# Fitting a nanobody to a Thalassobacter glyoxalase

The surface this nanobody covered on a Thalassobacter glyoxalase combined β-strands, bearing both hydrophobic and polar side chains, with a loop rich in methionine and acidic residues. Nothing was measured in the laboratory: all structures and outcomes were computed.

Target sequence: MTFIPGTILWTELMTSDPHAAAAYYNRTAGWTVEEVDMGTGPYHVARIGDTMVAGIMGMPEGMEDVEPYWLSYIGVQDVDATAAEAEAAGATIIQPPFEVQGVGRMTILKDPFGAQIAYMTPSG

Starting nanobody: EVQLVESGGGQVETGGSLRLSCQASGSISFFQFVAWFRQRPGKEREFVATIFSGDDRTTYGSSVKGRFTISRDNAKSTVYLQMNSLKPEDTAVYYCYAQAAMFGSWGQGTQVTVSS

This is the structural model for those sequences.
Amino acid sequence: MTFIPGTILWTELMTSDPHAAAAYYNRTAGWTVEEVDMGTGPYHVARIGDTMVAGIMGMPEGMEDVEPYWLSYIGVQDVDATAAEAEAAGATIIQPPFEVQGVGRMTILKDPFGAQIAYMTPSG
Amino acid sequence: EVQLVESGGGQVETGGSLRLSCQASGSISFFQFVAWFRQRPGKEREFVATIFSGDDRTTYGSSVKGRFTISRDNAKSTVYLQMNSLKPEDTAVYYCYAQAAMFGSWGQGTQVTVSS
Repeated sequence: MTFIPGTILWTELMTSDPHAAAAYYNRTAGWTVEEVDMGTGPYHVARIGDTMVAGIMGMPEGMEDVEPYWLSYIGVQDVDATAAEAEAAGATIIQPPFEVQGVGRMTILKDPFGAQIAYMTPSG
Repeated sequence: EVQLVESGGGQVETGGSLRLSCQASGSISFFQFVAWFRQRPGKEREFVATIFSGDDRTTYGSSVKGRFTISRDNAKSTVYLQMNSLKPEDTAVYYCYAQAAMFGSWGQGTQVTVSS
């Protein structure tokens, strides 16, 4: 996959009510949402025209009181090196670099300011 | 691939206590959140408790709040569910769930049986 290092490659919302979220972002941002099968359960792809703009995922049923969150993925050339450099700069590792078959290699961090962020090296 | 293994289930008397453990290959502290669910006989799987990595925020299902405590031990890469004041209604298979990015993983479950 060709990408510009340092750009956000993807972002996704984890929420207990993905259908309500889809309706909300349709109203506020014009997103049209299509459910796709990612093999891990339903995944909702949001679009503006033909452009994919974000994902929306549902939490397991029963988690209605659990706080939703966004996760953005910054594309980098070497996520292992980036994770090490980020930790040295004050980030907390939430998930050390791991491989996702067919997608790429990624890490999830809390930056020094308390915000959650992922970095990813897409598969080739 | 992530594999989750629950342990600590068993049979206990009403009013007793059990502690369940959930351990993942690679470390449980490296997930965005870890949650416990249970499936009581003849019922759908239901939420019990969750703990978020980073700030250790917790949320509990209403039927267990005040009796169950979820916690994390990063040194052992383990998430625990401490179950106190157990009731026969808590009899269920308890499952661990862990979320990493867009992927969720379920454990195989551990049986808890609370006798009268």

Residues are numbered sequentially along each chain, not by an antibody scheme. Each step was compared with the parent sequence, meaning the best design up to that point.

## Step 1: F30L/F31P/F33I

In the binder's CDR1, Phe30 lay against target Ile94 and hydrogen-bonded through the backbone to Ile94 and Gln95. Phe31 grazed Ile94, while Phe33 rested on target Met63 and Tyr69. With F30L/F31P/F33I in place, the target was predicted to be engaged far worse than by the parent sequence. No reliable binding geometry emerged. Lost aromatic surface or a backbone constrained by proline could have been responsible.

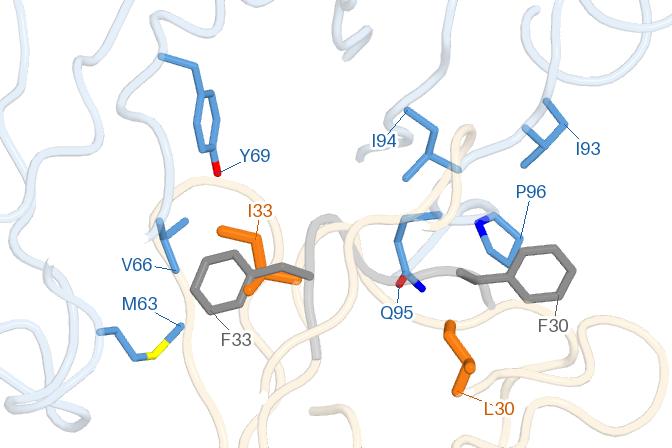
F30L and F33I near target Met63, Tyr69, Ile94 and Gln95, with old side chains gray, new ones orange and target residues blue. Only one of the repeated predictions is pictured each time, with dashes for its possible hydrogen bonds; the text goes by what most predictions agree on, which may be fewer bonds.

## Step 2: A100F

The binder's Ala100, in CDR3, lightly touched target Gln95 and Ile108. Following A100F, the modelled complex was much less stable, and the binder's placement became uncertain. A phenyl ring probably needed more room than this site offered.

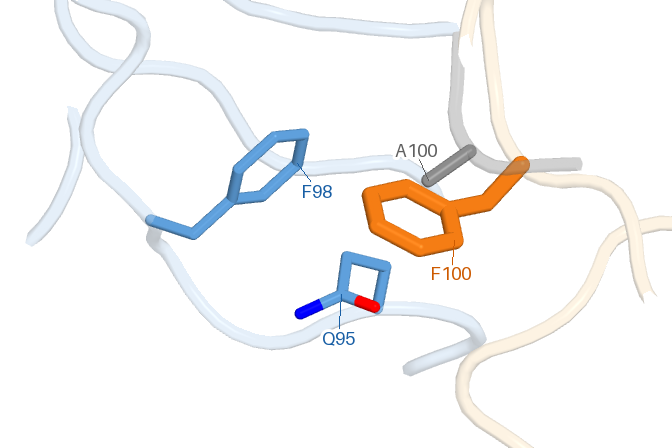
A100F beside target Gln95 and Phe98.

## Step 3: S29W/T50M/Y97L

The binder's Ser29 had no lasting target contact, Thr50 lay against target Met63 and Val66, and Tyr97 covered target Pro60. S29W/T50M/Y97L left the nanobody a far weaker predicted binder, without a dependable docking position. Two contacts with the target loop had been altered together, so no single change could be blamed.

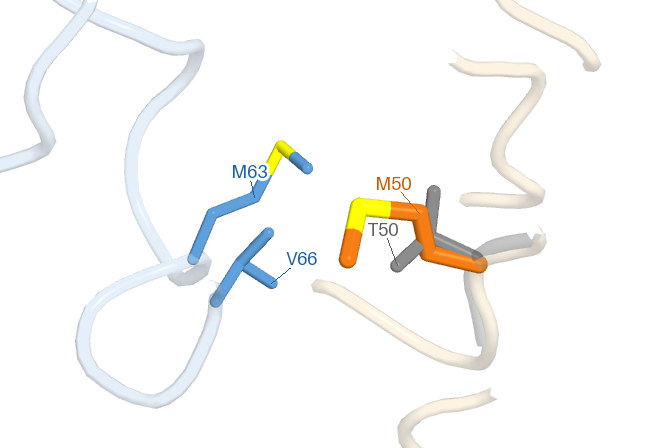
T50M, laid onto the earlier design's pose, with target Met63 and Val66.

## Step 4: F30Y/Q32R/R57I

Alongside Phe30 and its contact with target Ile94, the binder's Gln32 nestled among target Tyr69, Ile108 and Gln116. Its Arg57 formed a salt bridge with target Glu67. With F30Y/Q32R/R57I, predicted engagement was far worse, and the model could not place the binder with confidence. Isoleucine could not keep the salt bridge, and arginine may have brought charge into a partly hydrophobic site.

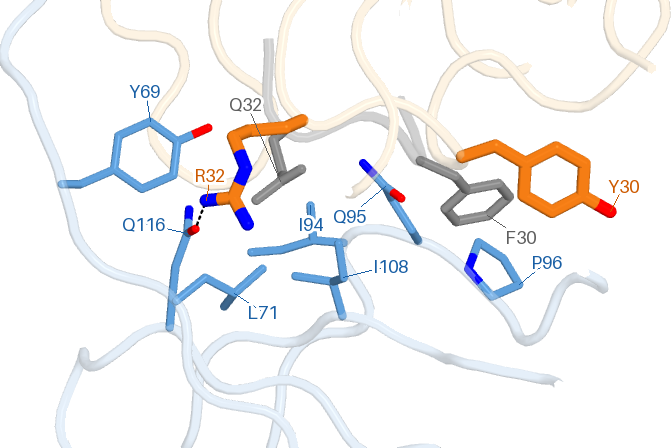
Q32R and F30Y near target Tyr69, Ile94, Ile108 and Gln116.

## Step 5: F52L/S53M/A100P

The binder's Phe52 rested on target Val66 and Tyr69, Ser53 brushed target Ile94, and Ala100 brushed target Gln95 and Ile108. Following F52L/S53M/A100P, the computed complex was much less stable, with no trustworthy arrangement. Removing a ring, lengthening its neighbor or stiffening CDR3 might each have contributed.

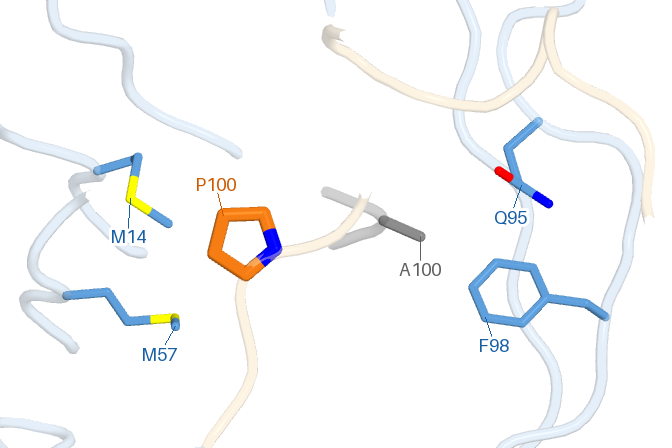
A100P, laid onto the earlier design's pose, with target Met14, Met57, Gln95 and Phe98.

## Step 6: A100V

The binder's Ala100 still made only glancing contact with target Gln95 and Ile108. A100V left the nanobody a stronger predicted binder and was carried forward. The valine now sat firmly against Gln95. Together with step 2, this suggested a small gap that a compact branched side chain could fill but an aromatic ring overfilled.

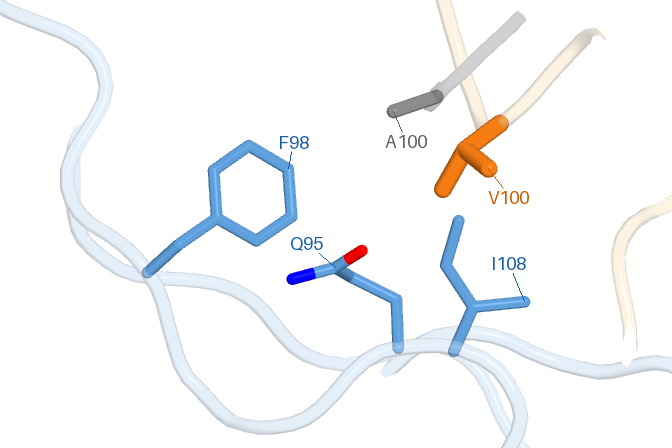
A100V with target Gln95, Phe98 and Ile108.

## Step 7: F30L/G54R

The binder's Phe30 leaned on target Ile94, and Gly54, in CDR2, made a backbone hydrogen bond to target Lys110. With F30L/G54R in place, the target was predicted to be engaged far worse. No convincing complex was obtained, so there were no new contacts to explain the result.

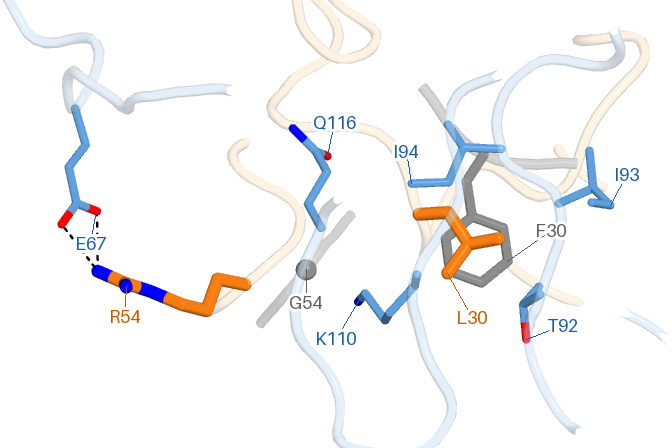
F30L and G54R near target Ile94, Lys110 and Gln116.

## Step 8: S29H/R57K

The binder's Ser29 still lacked a steady partner, while Arg57 lay against target Glu67 and paired with its charge. Following S29H/R57K, the modelled complex was more stable, and both changes entered the parent sequence.

Lys57 kept the salt bridge, and His29 lightly touched target Gln95. The binder's Phe30 shifted from Ile94 to Gln95, gaining a backbone hydrogen bond, while its Ile28 lost contact with Gln95 and its Met102 with target Met57. A reseating of CDR1 may have helped, but neither change was tested alone.

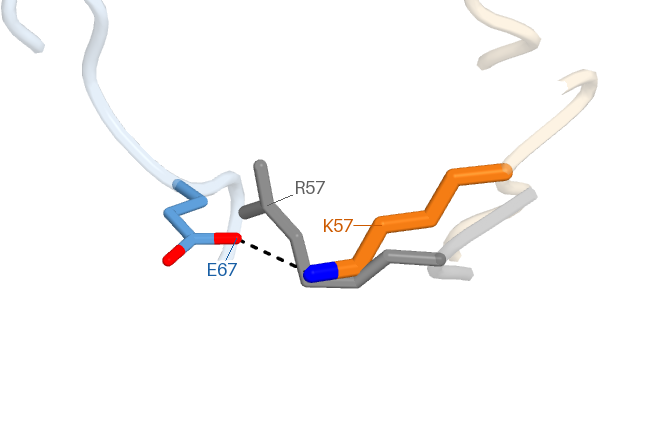
R57K beside target Glu67.

## Step 9: Q32Y

The binder's Gln32 fitted against target Tyr69 and Ile108 and hydrogen-bonded to target Gln116. Q32Y left the nanobody a much weaker predicted binder, with no well-defined placement. Tyrosine was probably too bulky and rigid to reproduce both the close fit and the hydrogen bond of the amide.

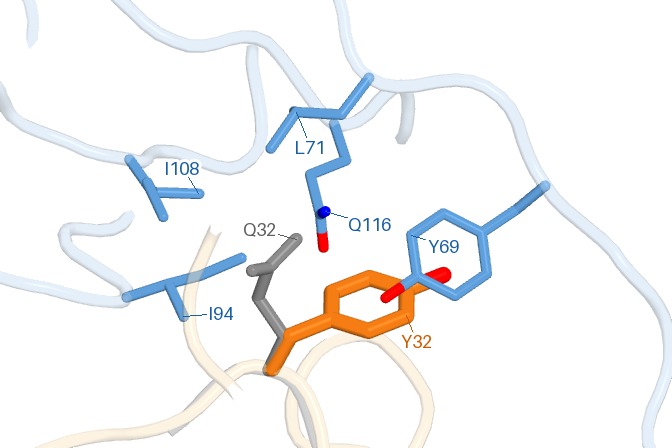
Q32Y among target Tyr69, Ile108 and Gln116.

## Step 10: F30L/G54R/G104A

The binder's Phe30 now touched target Gln95 and Pro96, with a backbone hydrogen bond to Gln95. Gly54 bonded to target Lys110, and Gly104 had no regular partner. With F30L/G54R/G104A in place, predicted engagement was far better, and this became the parent sequence.

Arg54 kept the Lys110 bond, lay along target Lys110 and Gln116, and hydrogen-bonded to the backbone of target Gly114. Leu30 gave up the ring's contacts but kept the bond to Gln95, which the binder's Ser27 and His29 now also engaged through backbone hydrogen bonds. The binder's Gln32 settled against Gln116, its Ala104 grazed target Thr40, and its Val100 lost contact with target Phe98.

The added hydrogen bonds plausibly explained the gain. Yet F30L/G54R had fared badly in step 7, so its effect apparently depended on His29, Lys57, Ala104 or some combination of them.

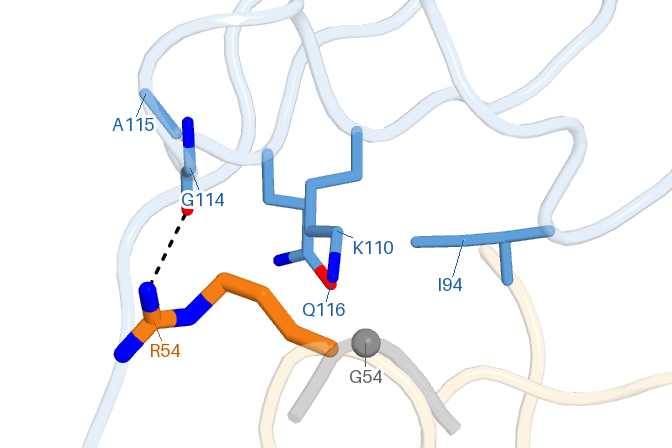
G54R with target Lys110, Gly114 and Gln116.

## Step 11: T50R/S53T

The binder's Thr50 sat against target Met63 and Val66, and Ser53 just reached target Ile94. Following T50R/S53T, the computed complex was far less stable and its geometry unreliable. A long, charged arginine seemed ill suited to two hydrophobic neighbors, although S53T could have shared the blame.

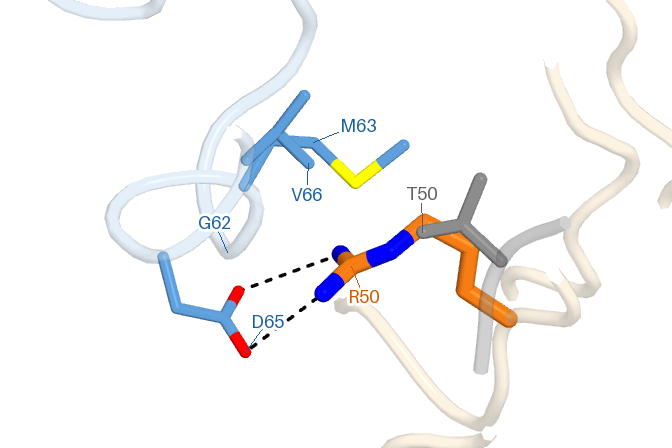
T50R near target Gly62, Met63, Asp65 and Val66.

## Step 12: T50P

This step changed only the binder's Thr50, the partner of target Met63 and Val66. T50P left the nanobody a much weaker predicted binder. Pro50 held no steady target contact, and the binder lost its contacts from Thr59 to target Val66, Gln32 to target Gln116, and Gln99 to target Met14. Its Phe33 and Gln99 picked up target Met59 and Met57, respectively. Proline, which lacks a backbone NH, probably distorted the strand and shifted the binding face.

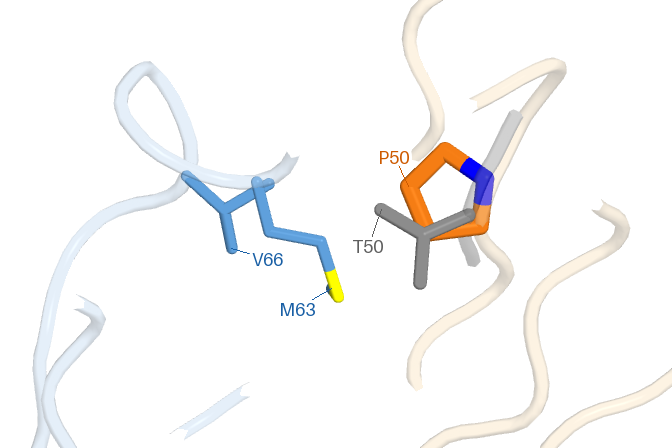
T50P beside target Met63 and Val66.

## Step 13: F52L

The ring of the binder's Phe52 spanned target Val66 and Tyr69. With F52L in place, the target was predicted to be engaged far worse. Leu52 only skimmed Val66. The binder's Phe33 also lost Tyr69, and its Gln32 and Arg54 lay less closely against target Gln116 and Lys110, respectively. New contacts with target Met57, Met59 and Met63 did not compensate. Hydrophobicity alone seemed insufficient: the broad ring probably supported its neighbors too.

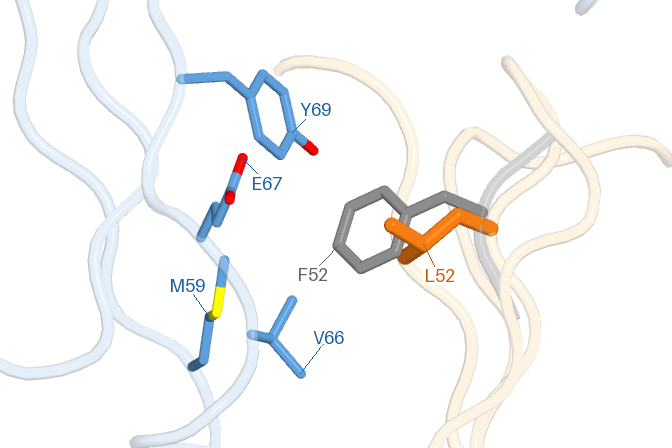
F52L with target Met59, Val66, Glu67 and Tyr69.

## Step 14: Q32L/F103W

The binder's Gln32 touched target Tyr69, Ile108 and Gln116, hydrogen-bonding to the last, while its Phe103 lay on target Phe98 and Val100. Following Q32L/F103W, the modelled complex was much less stable.

Leu32 retained Tyr69 and Ile108 but lost Gln116. Trp103 kept target Val100 and exchanged Phe98 for target Thr40 and Met106. The binder's own Val100 moved from Gln95 to Phe98, and the bonds from Ser27 and His29 to Gln95 disappeared. Lost polar anchoring was a likely cause, though either change might have driven it.

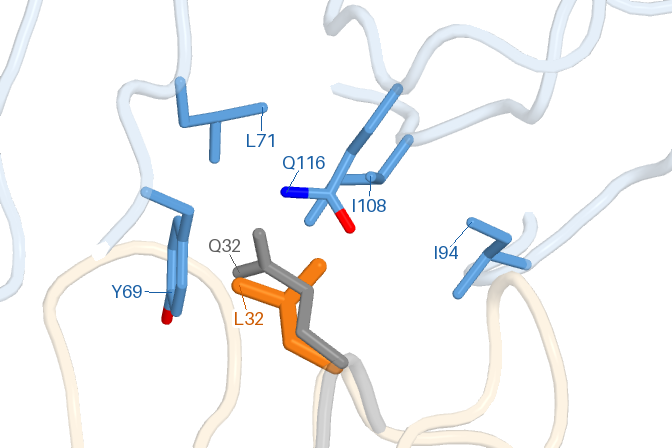
Q32L among target Tyr69, Ile108 and Gln116.

## Step 15: Y97K/F103M

The binder's Tyr97 covered target Pro60, and its Phe103 met target Phe98 and Val100. Y97K/F103M left the nanobody a far weaker predicted binder whose position could not be established. Both changes replaced rings with flexible chains, which probably matched these nonpolar surfaces less well.

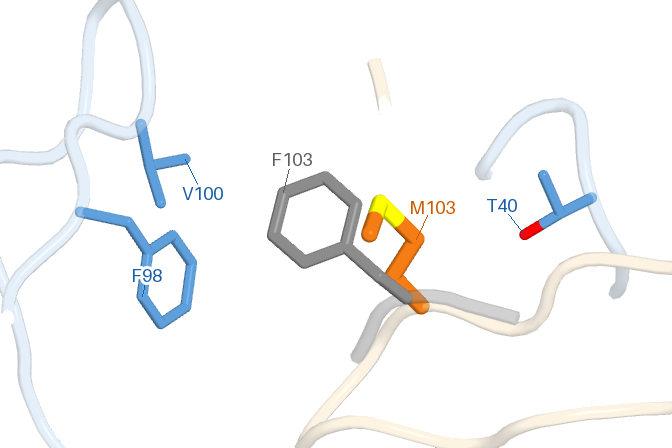
F103M, laid onto the earlier design's pose, with target Thr40, Phe98 and Val100.

## Step 16: R54S

The binder's Arg54 ran along target Lys110 and Gln116 and hydrogen-bonded to Lys110 and Gly114. With R54S in place, predicted engagement was worse. Ser54 retained only the backbone bond to Lys110. This single change suggested that arginine's reach was useful in this sequence, despite the nearby positive lysine.

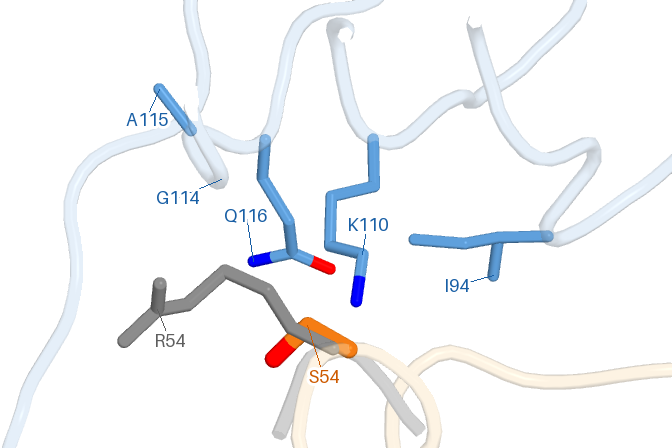
R54S with target Lys110, Gly114 and Gln116.

## The resulting design

The best design came from step 10 and carried S29H/F30L/G54R/R57K/A100V/G104A. It was predicted to bind far better than the starting nanobody, through a confidently modelled interface.

Final sequence: EVQLVESGGGQVETGGSLRLSCQASGSIHLFQFVAWFRQRPGKEREFVATIFSRDDKTTYGSSVKGRFTISRDNAKSTVYLQMNSLKPEDTAVYYCYAQVAMFASWGQGTQVTVSS

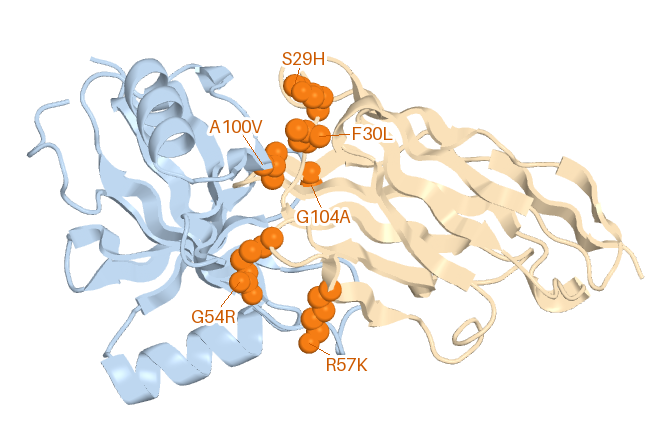
The whole final complex, with the target pale blue, the binder pale orange and side chains that differ from the start as orange spheres.

## What the target asks of a binder

Along the target's strands, the predictions favored backbone hydrogen bonds from binder positions 27, 29 and 30 to target Gln95, with a compact valine at binder position 100 against Gln95 and Ile108. They favored glutamine at 32 to reach target Gln116 and, in the final sequence context, arginine at 54 to reach target Gly114.

Around the target's loop, they favored threonine at binder position 50 against Met63 and Val66, and phenylalanine at 52 across Val66 and Tyr69. The best model also kept a positive charge at 57 facing target Glu67, and aromatic rings at 33, 97 and 103 on target Tyr69, Pro60 and Phe98, respectively, although these positions were never varied alone.

The clearest changes to avoid, according to the predictions, were bulky rings at 32 or 100, proline at 50, and shorter side chains at 52 or 54.